# Swapping residues in a nanobody against an anti-sigma factor antagonist

The target is an anti-sigma factor antagonist from Acidimicrobiia.

Target sequence: MTQPEDLLTIETSDHGLRAVGEIDAHTAPTLAAAIDAAAPTVRLDLSGVEFVDSSGLRVLIDAHQRLQEAGGSLTLATPSAAVRRLLEISGVDDYLVVEA

Starting nanobody, numbered sequentially along the chain: QVQLVESGGGSVQAGGSLRLSCAASGNVDSILVMGWFRQAPGKEREGVAALLLEFGIKYYADSVKGRFTVSLDNAKNTVYLQMNSLKPEDTALYYCAAVTLEAEGSPRSPEAYKYWGQGTQVTVSA

Co-folded model of the target and the binder:
């Protein structure tokens, strides 16, 4: 994280990835790269996501499809209110894998 | 502003097929989901099918799954509903509708849809 306007941080642990901040067209490539680096089985905690738009939705859907094709999975954990709203209005909450 | 115009309704005997069209115009880039709803006389409007446009993800009501197919023609900004093996209980006024990013709720619910067409009648006789 090298610039003051960097609005997204990706935290890595033994339990997977955690995204903190905002996912938009500017930051979505950072999220996509982190998911690819952690492939093929990725758990992504979204509890720290304060903002997400259609660029974020694109990353999640593309990663889901790509990981499934590779025999892995993308699992979304603890989606924030912003993430839950986006998944709901797009109808993908049954399409993507979300932990209980 | 988004305008939606349905076409393709009509009368058909049970077991037959119809293809509905929904042409979108105006600010079509703002549309996230296009959905099909229907309303029979004396009943509430119910979701039939929906399409998450840029991703091709499709949703169907259980009552139509396996019989109806939703699809998109990007070149015409048009969503289709192919209705096969039609039954008398499919008789209804069919509406096209659109969800934009400012919506609330699920695309299975009419409350999420900001823009609506005027509807096209489908009548299935026994």
């Amino acid at each position: 994280m090298t610039q003051p306007e960097d609005l997204l941080t990706i935290e890595t642990s033994d339990h997977g990835l955690r995204a903190v901040g905002e996912i938009d067209a500017h930051t979505a490539p950072t999220l996509a790269a982190a998911i690819d680096a952690a492939a093929p089985t990725v758990r992504l905690d979204l509890s720290g996501v304060e903002f997400v738009d259609s660029s974020g939705l694109r990353v999640l859907i593309d990663a889901h499809q790509r990981l499934q094709e590779a025999g892995g999975s993308l699992t979304l954990a603890t989606p924030s209110a912003a993430v839950r709203r986006l998944l709901e209005i797009s109808g993908v909450d049954d399409y993507l894998v979300v932990e209980a | 502003q988004v305008q939606l115009v349905e076409s393709g309704g009509g009368s058909v005997q049970a077991g037959g097929s119809l293809r509905l069209s929904c042409a979108a115009s105006g600010n079509v880039d703002s549309i996230l989901v296009m959905g099909w709803f229907r309303q029979a006389p004396g009943k509430e409007r119910e979701g039939v099918a929906a399409l998450l446009l840029e991703f091709g993800i499709k949703y169907y009501a259980d009552s139509v799954k396996g019989r109806f197919t939703v699809s998109l023609d990007n070149a015409k900004n048009t969503v289709y509903l192919q209705m096969n093996s039609l039954k008398p209980e499919d008789t209804a006024l069919y509406y096209c509708a659109a969800v934009t990013l400012e919506a609330e709720g699920s695309p299975r619910s009419p409350e999420a849809y900001k823009y609506w067409g005027q509807g096209t009648q489908v009548t299935v006789s026994a």

Every structure and outcome here reflects a computer's prediction of the interface, not a laboratory measurement.

## V33Y and F55Y

V33Y with F55Y is expected to weaken binding greatly. In the starting design, our first template, V33 in CDR1 rests against target S90, while F55 in CDR2 lies across target L57, R58 and I61. The mutant cannot be placed reliably on the target. A much larger side chain at 33 may crowd the interface, or the added hydroxyl at 55 may suit its greasy surroundings poorly. We keep the template.

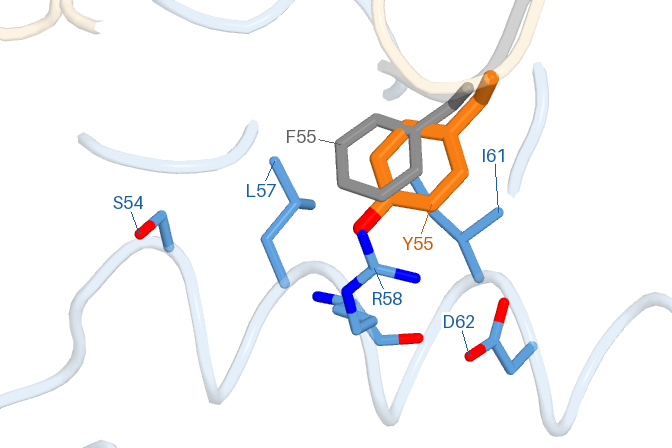
F55Y beside target S54, L57, R58, I61 and D62, with the old side chain in gray, the new one in orange and target residues in blue. In every panel, a dashed line is a polar contact in that particular model; a bond that most other predictions lack is treated as absent in the text.

## Y59E and G105S

Probably, Y59E with G105S leaves the binder holding the target far less tightly. Y59 in CDR2 hydrogen-bonds to the backbone of target S90, G91 and V92, and leans on G91. G105 in CDR3 only grazes target E88 and I89. No dependable binding mode emerges for the mutant. Glutamate has neither tyrosine's ring nor its donor hydroxyl, a plausible cause, though serine could also restrict the loop. Both swaps are dropped.

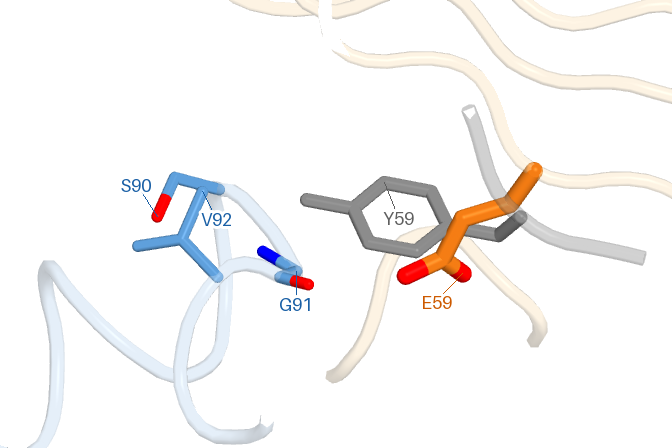
Y59E with target S90, G91 and V92.

## I31L and E104T

What I31L and E104T do, basically, is boost predicted binding. Position 31 in CDR1 makes no lasting target contact with either side chain. In CDR3, E104 forms a salt bridge with target R85, whereas T104 merely brushes target I89. These contacts do not explain the gain, but they show that a design can give up a salt bridge and still come out ahead. This mutant becomes the template.

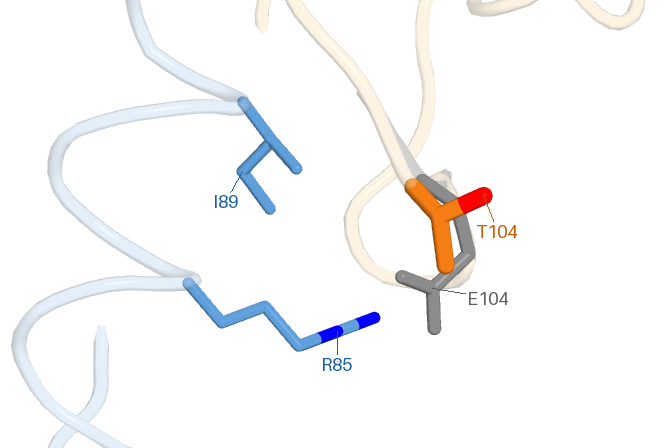
E104T near target R85 and I89.

## S106T and S109E

Where S106T and S109E are made, this binder's predicted affinity is roughly preserved. Both sit in CDR3. Serine and threonine at 106 each skim target E88, and position 109 stays out of steady contact. Binder G105 gains a backbone-to-backbone hydrogen bond with target I89, without a clear benefit. These peripheral positions seem to tolerate the pair, but the template stays as it is.

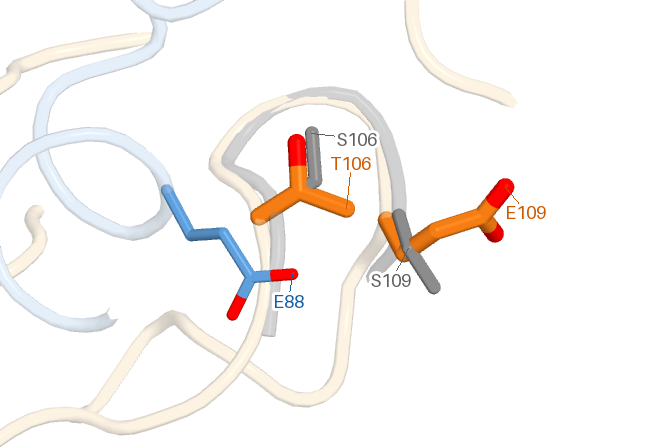
S106T and S109E, shown with target E88.

## I57L, V99Y and A103S

We score I57L, V99Y and A103S together, and the predicted verdict is a gain. In CDR3, V99 hardly reaches target I89, but Y99 presses against it and hydrogen-bonds to its backbone. A long aromatic side chain with a polar tip can do both jobs, making this an attractive explanation, though it is not tested alone. In CDR2, L57 keeps isoleucine's contact with target Y95 and loses the one with target I61. S103 retains alanine's backbone hydrogen bond to target R85.

Elsewhere, binder S106 settles against target E88, binder P107 leaves target I89, and binder R108 loses its salt bridges to target D93 and D94. All three swaps enter the template.

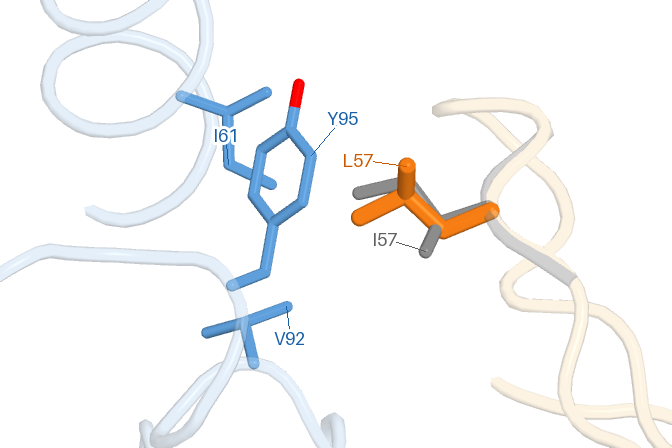
I57L among target I61, V92 and Y95.

## Y99N and T104L

The binding outlook for Y99N with T104L is likely very negative. The template's Y99 both covers and hydrogen-bonds to target I89, while T104 sits at the fringe of target R85 and I89. The mutant's position on the target is uncertain. Asparagine can form hydrogen bonds, but it is probably too short and polar to stand in for tyrosine. The larger leucine may contribute too. Neither is kept.

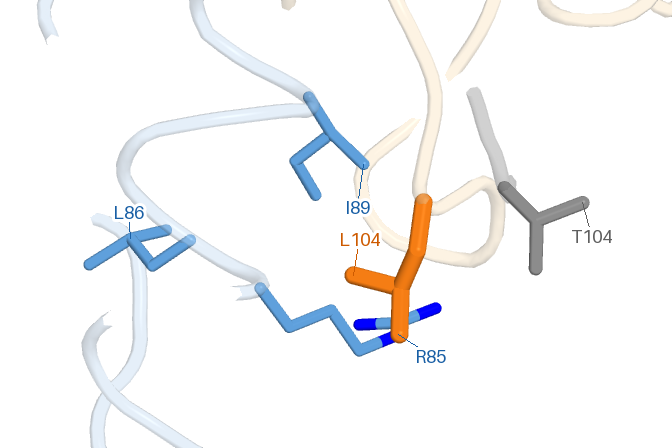
T104L with target R85, L86 and I89, the mutant overlaid on the template's pose.

## G105R and S106Y

G105R with S106Y is expected to weaken binding sharply. G105 passes lightly by target E88 and I89, and S106 lies against that same E88. An arginine near a glutamate might look promising, yet the prediction yields no convincing complex. Two large side chains replacing two small ones may keep this stretch of CDR3 from approaching the target helix. The template stands.

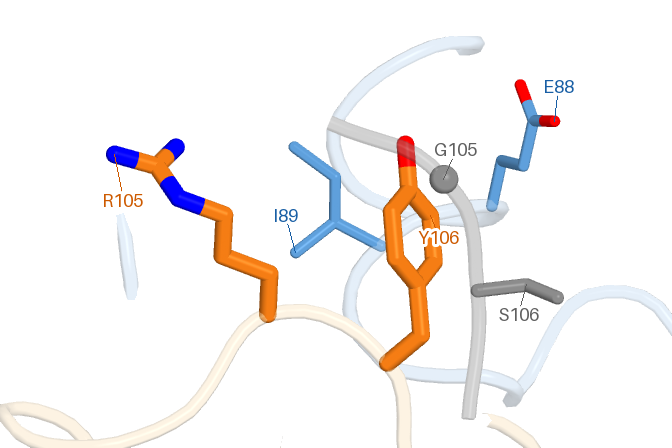
S106Y and G105R beside target E88 and I89.

## Y99W and S103Q

Probably, Y99W with S103Q makes the binder grip the target much less tightly. Before the swaps, Y99 bonds to the backbone of target I89 and S103 uses its own backbone to reach target R85. Afterwards, no trustworthy arrangement is found. Tryptophan remains aromatic, but it is wider and puts its hydrogen-bond donor in a different place. Glutamine may also be too long for position 103. We discard both.

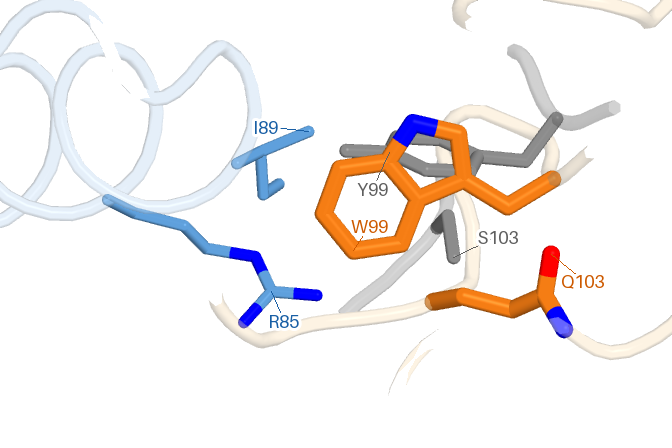
Y99W and S103Q with target R85 and I89.

## F55H, Y59M and G105Y

What F55H, Y59M and G105Y do, basically, is cut predicted binding severely. F55 covers target L57, R58 and I61, Y59 bonds to the backbone of target S90 and G91, and G105 skirts target E88 and I89. The mutant has no well-defined placement. Each swap is a suspect: histidine makes a hydrophobic contact more polar, methionine removes a hydroxyl, and tyrosine adds bulk where there was no side chain. None carries forward.

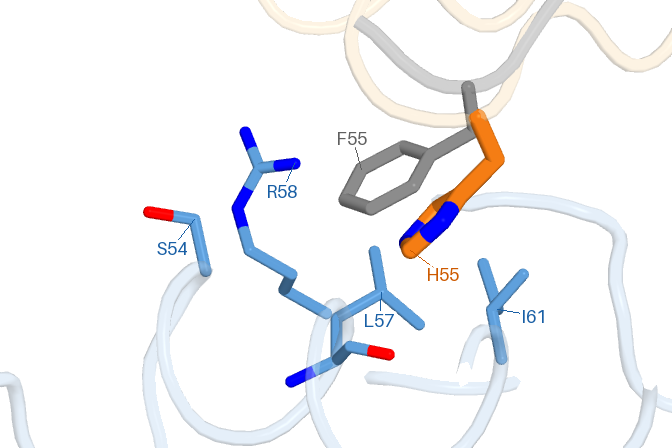
F55H with target S54, L57, R58 and I61, the mutant superimposed on the template's pose.

## F55Y and P107R

Where F55Y and P107R are made, predicted affinity falls steeply. F55 normally nestles among target L57, R58 and I61, and P107 in CDR3 rests on target S90 and G91. The modelled complex becomes unreliable. Trading a compact, rigid proline for a long, charged arginine could disturb both the loop and its fit. F55Y has now appeared in two poor mutants, though never alone. The template is unchanged.

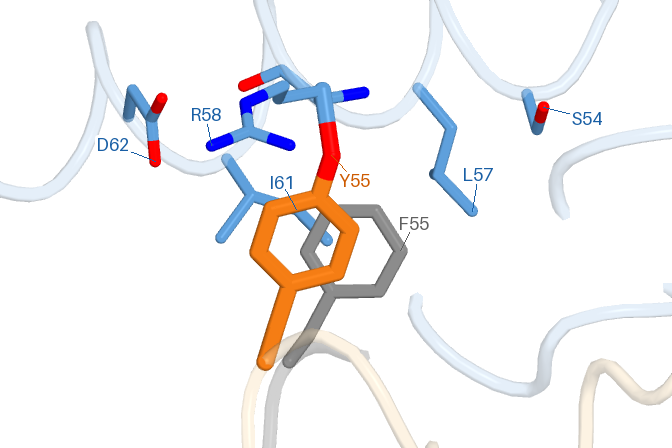
F55Y shown against target S54, L57, R58, I61 and D62.

## L32V and E102D

Scoring L32V with E102D gives a predicted verdict of heavy loss. L32 in CDR1 touches target I89, and the backbone of E102 in CDR3 hydrogen-bonds to target R85. Both swaps shorten a side chain while keeping its character, yet the mutant finds no clear seat on the target. Valine may fall short of target I89, and aspartate may favor a different loop shape. We keep neither.

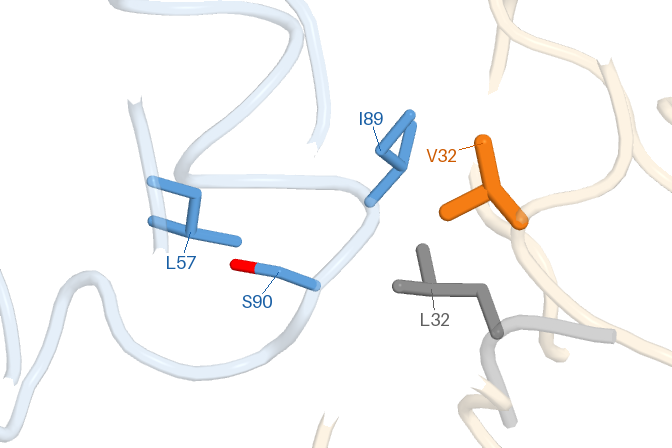
L32V near target L57, I89 and S90.

## T100N and L101M

For T100N with L101M, the binding outlook is likely positive. Position 100 in CDR3 has no persistent target contact before or after. L101 lies against target D53 and bonds through its backbone to target R85. M101 keeps both interactions and also reaches target L86 and I89. Methionine's flexible, unbranched chain plausibly fits this hydrophobic surface better, although N100 could help by shaping the loop. Binder E54 also gains a backbone hydrogen bond to target R58. The pair joins the template.

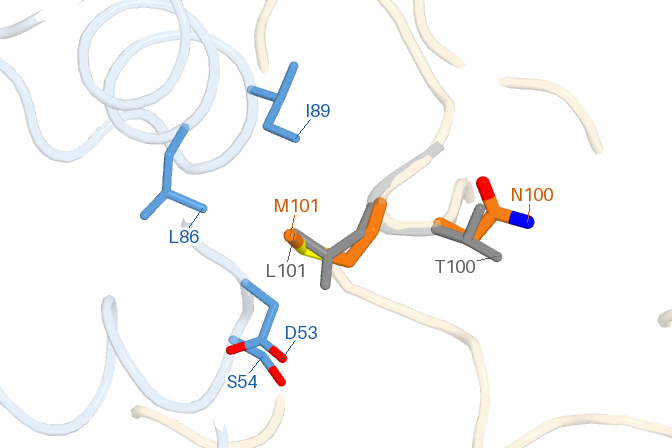
L101M and T100N with target D53, S54, L86 and I89.

## L52V and L57P

L52V with L57P is expected to reduce binding substantially. Both CDR2 positions keep their partners, target S90 for 52 and target Y95 for 57, and both add target V92. Binder L53 newly meets target L57 and R58, and the backbone of binder F55 bonds to target Q65.

However, F55 leaves target L57, binder E54 loses its backbone bond to target R58, and binder Y59 loses its bond to target S90. The swaps appear to reshape CDR2, as proline often does to a loop, and the new contacts do not seem to replace the old ones. We stay with the template.

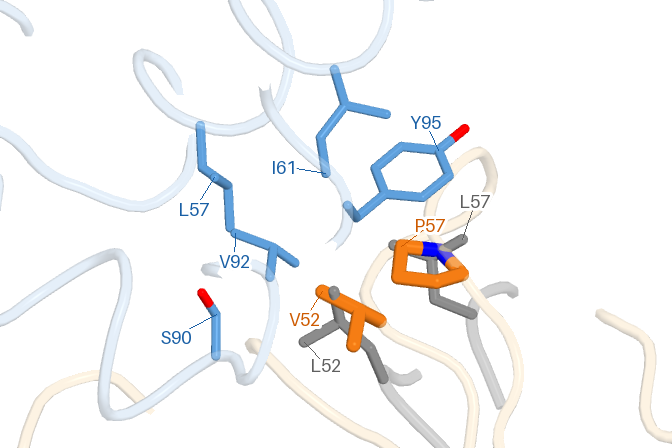
L52V and L57P among target L57, I61, S90, V92 and Y95.

## L32I and F55W

Probably, L32I with F55W leaves the binder attached less tightly. I32 still touches target I89. W55 keeps phenylalanine's contacts with target L57, R58 and I61 and adds a hydrogen bond to target D62, but binder E54 loses its backbone bond to target R58. The larger ring may nudge CDR2 out of place, or isoleucine may fit less well than leucine. Despite the new bond, the mutant is set aside.

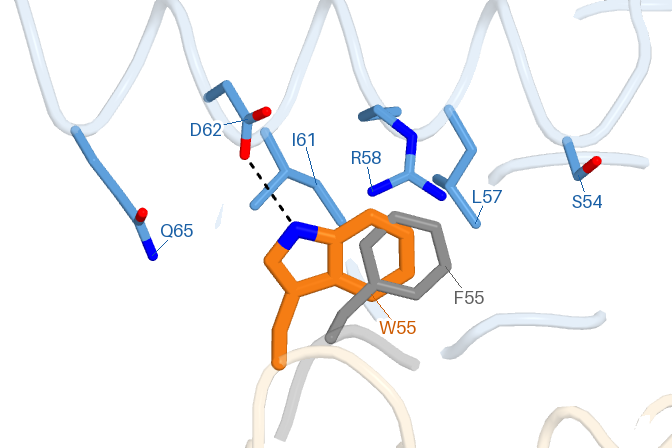
F55W with target S54, L57, R58, I61, D62 and Q65.

## L32I, F55V and Y99M

What L32I, F55V and Y99M do, basically, is lower predicted binding drastically. In the template, L32 and Y99 both meet target I89, while F55 spans target L57, R58 and I61. The mutant's docking is too uncertain to interpret. All the replacements are hydrophobic, but valine covers much less surface than phenylalanine, and methionine cannot reproduce tyrosine's hydrogen bond. Greasiness alone seems insufficient, and the template remains.

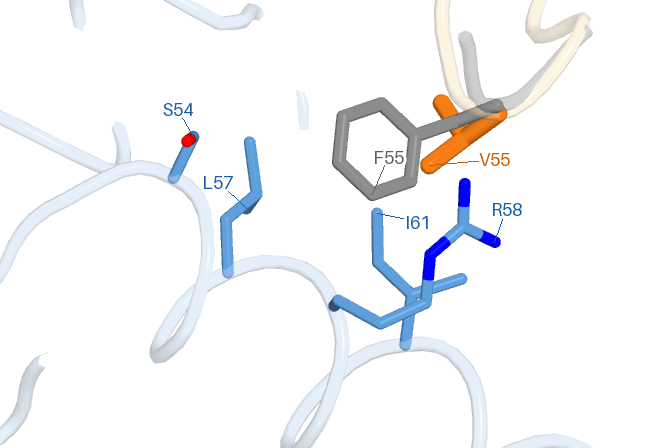
F55V with target S54, L57, R58 and I61, the mutant laid over the template's pose.

## L52W, Y59M and S103Q

Where L52W, Y59M and S103Q are made, the computed affinity drops a long way. L52 sits against target S90, Y59 bonds to the backbone of target S90 and G91, and S103 has its backbone bond to target R85. No credible complex results. Tryptophan may overfill the space by target S90 just as methionine removes the neighboring hydrogen bonds. Glutamine at 103 again appears in a poor mutant. All three are left behind.

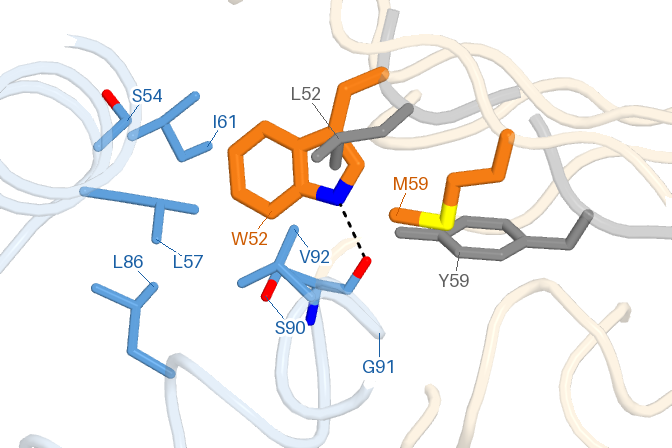
L52W and Y59M with target S54, L57, I61, L86, S90, G91 and V92.

## E54D and S103A

We score E54D with S103A, and the predicted verdict is a gain. D54 in CDR2 keeps the backbone hydrogen bond to target R58, and A103, a return to the starting residue, keeps the one to target R85. The contacts are unchanged and leave the improvement unexplained. Possibly the smaller side chains help the loops hold their bound shapes. This mutant is the new template.

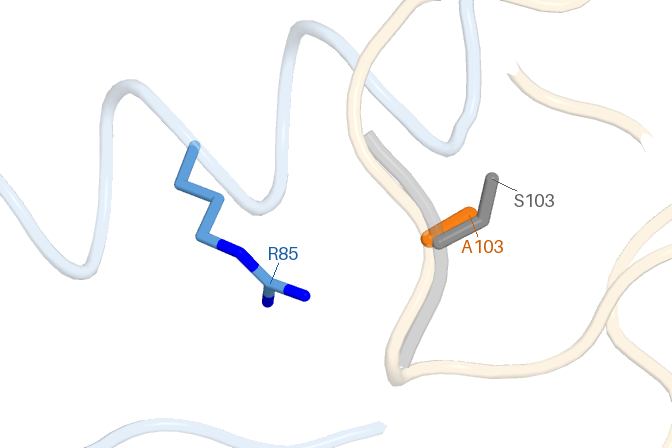
S103A beside target R85.

## F55W, Y99D and E102I

The binding outlook for F55W, Y99D and E102I is likely strongly negative. The swaps affect F55 on target L57, R58 and I61, Y99 on target I89, and E102 with its backbone bond to target R85. The prediction cannot settle on a bound structure. Aspartate puts a short, charged group where a ring met a hydrophobic residue, and isoleucine removes a negative charge near an arginine. Either could compound a poor tryptophan fit. We retain the template.

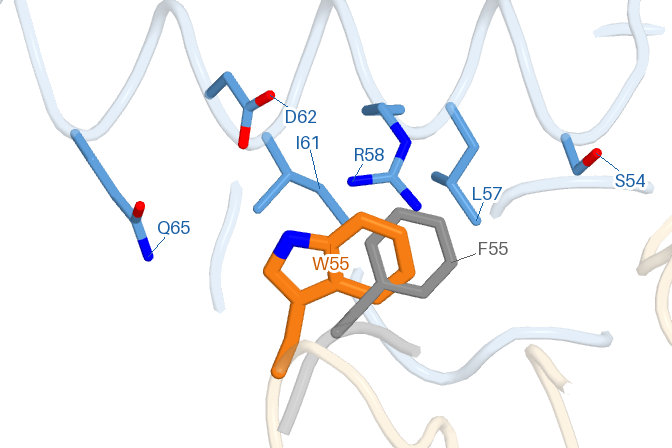
F55W alongside target S54, L57, R58, I61, D62 and Q65.

## D54L and M101Y

D54L with M101Y is expected to weaken binding considerably. L54 preserves the backbone bond to target R58 but gives up a negative charge near it. Y101 keeps the backbone bond to target R85 and the contact with target L86, but exchanges target D53 and I89 for target S54. Next door, binder E102 loses its backbone bond to target R85. The rigid ring may displace CDR3 where methionine could bend to fit. Neither swap is adopted.

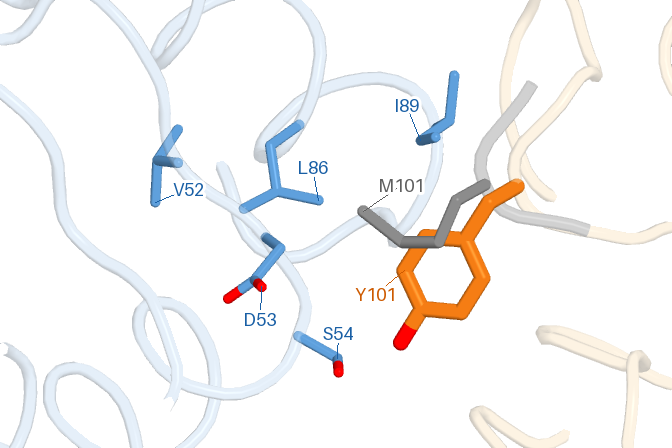
M101Y among target V52, D53, S54, L86 and I89.

## The resulting design

The best design is the template produced by E54D and S103A. It differs from the start by I31L, E54D, I57L, V99Y, T100N, L101M and E104T. Its interface is modelled with confidence, and it is predicted to bind far better than the starting nanobody.

Final sequence: QVQLVESGGGSVQAGGSLRLSCAASGNVDSLLVMGWFRQAPGKEREGVAALLLDFGLKYYADSVKGRFTVSLDNAKNTVYLQMNSLKPEDTALYYCAAYNMEATGSPRSPEAYKYWGQGTQVTVSA

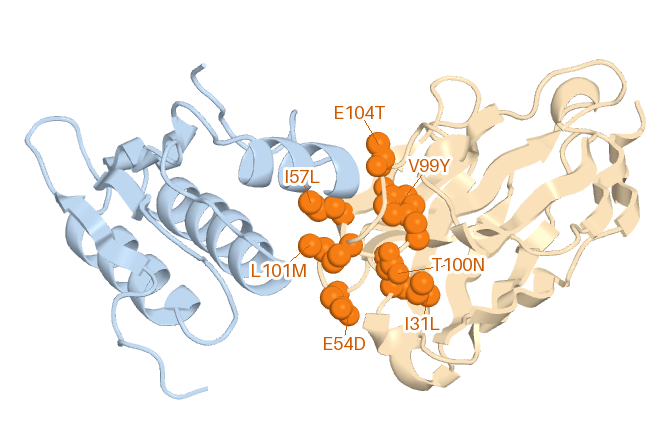
The whole final complex, with the target in pale blue, the binder in pale orange and side chains that differ from the start as orange spheres.

## What this target wants

The predictions favor a binder that surrounds target I89 and hydrogen-bonds to the backbone nearby. That means leucine at binder position 32, tyrosine at 99 and a flexible methionine at 101, which also reaches target D53 and L86. The backbone of binder residues 101 to 103 holds target R85, with glutamate at 102 and a small alanine at 103. Beyond them, compact side chains seem to suit the close approach: G105 bonds to the backbone of target I89, S106 meets target E88, and P107 rests on target S90 and G91.

In CDR2, the predictions favor phenylalanine at 55 across target L57, R58 and I61, with aspartate at 54, whose backbone bonds to target R58. Leucines at 52 and 57 meet target S90 and Y95 respectively. Tyrosine at 59 supplies hydrogen bonds to the backbone of target S90 and G91.

The predictions argue against replacing binder F55, Y59 or Y99, adding bulk at 103 or 105 to 107, and placing a large ring at 52 or 101 or a proline at 57. The starting salt bridges from binder positions 104 and 108 appear dispensable. Because every mutant combines swaps, these preferences are inferences from combinations, and no single swap is proven responsible.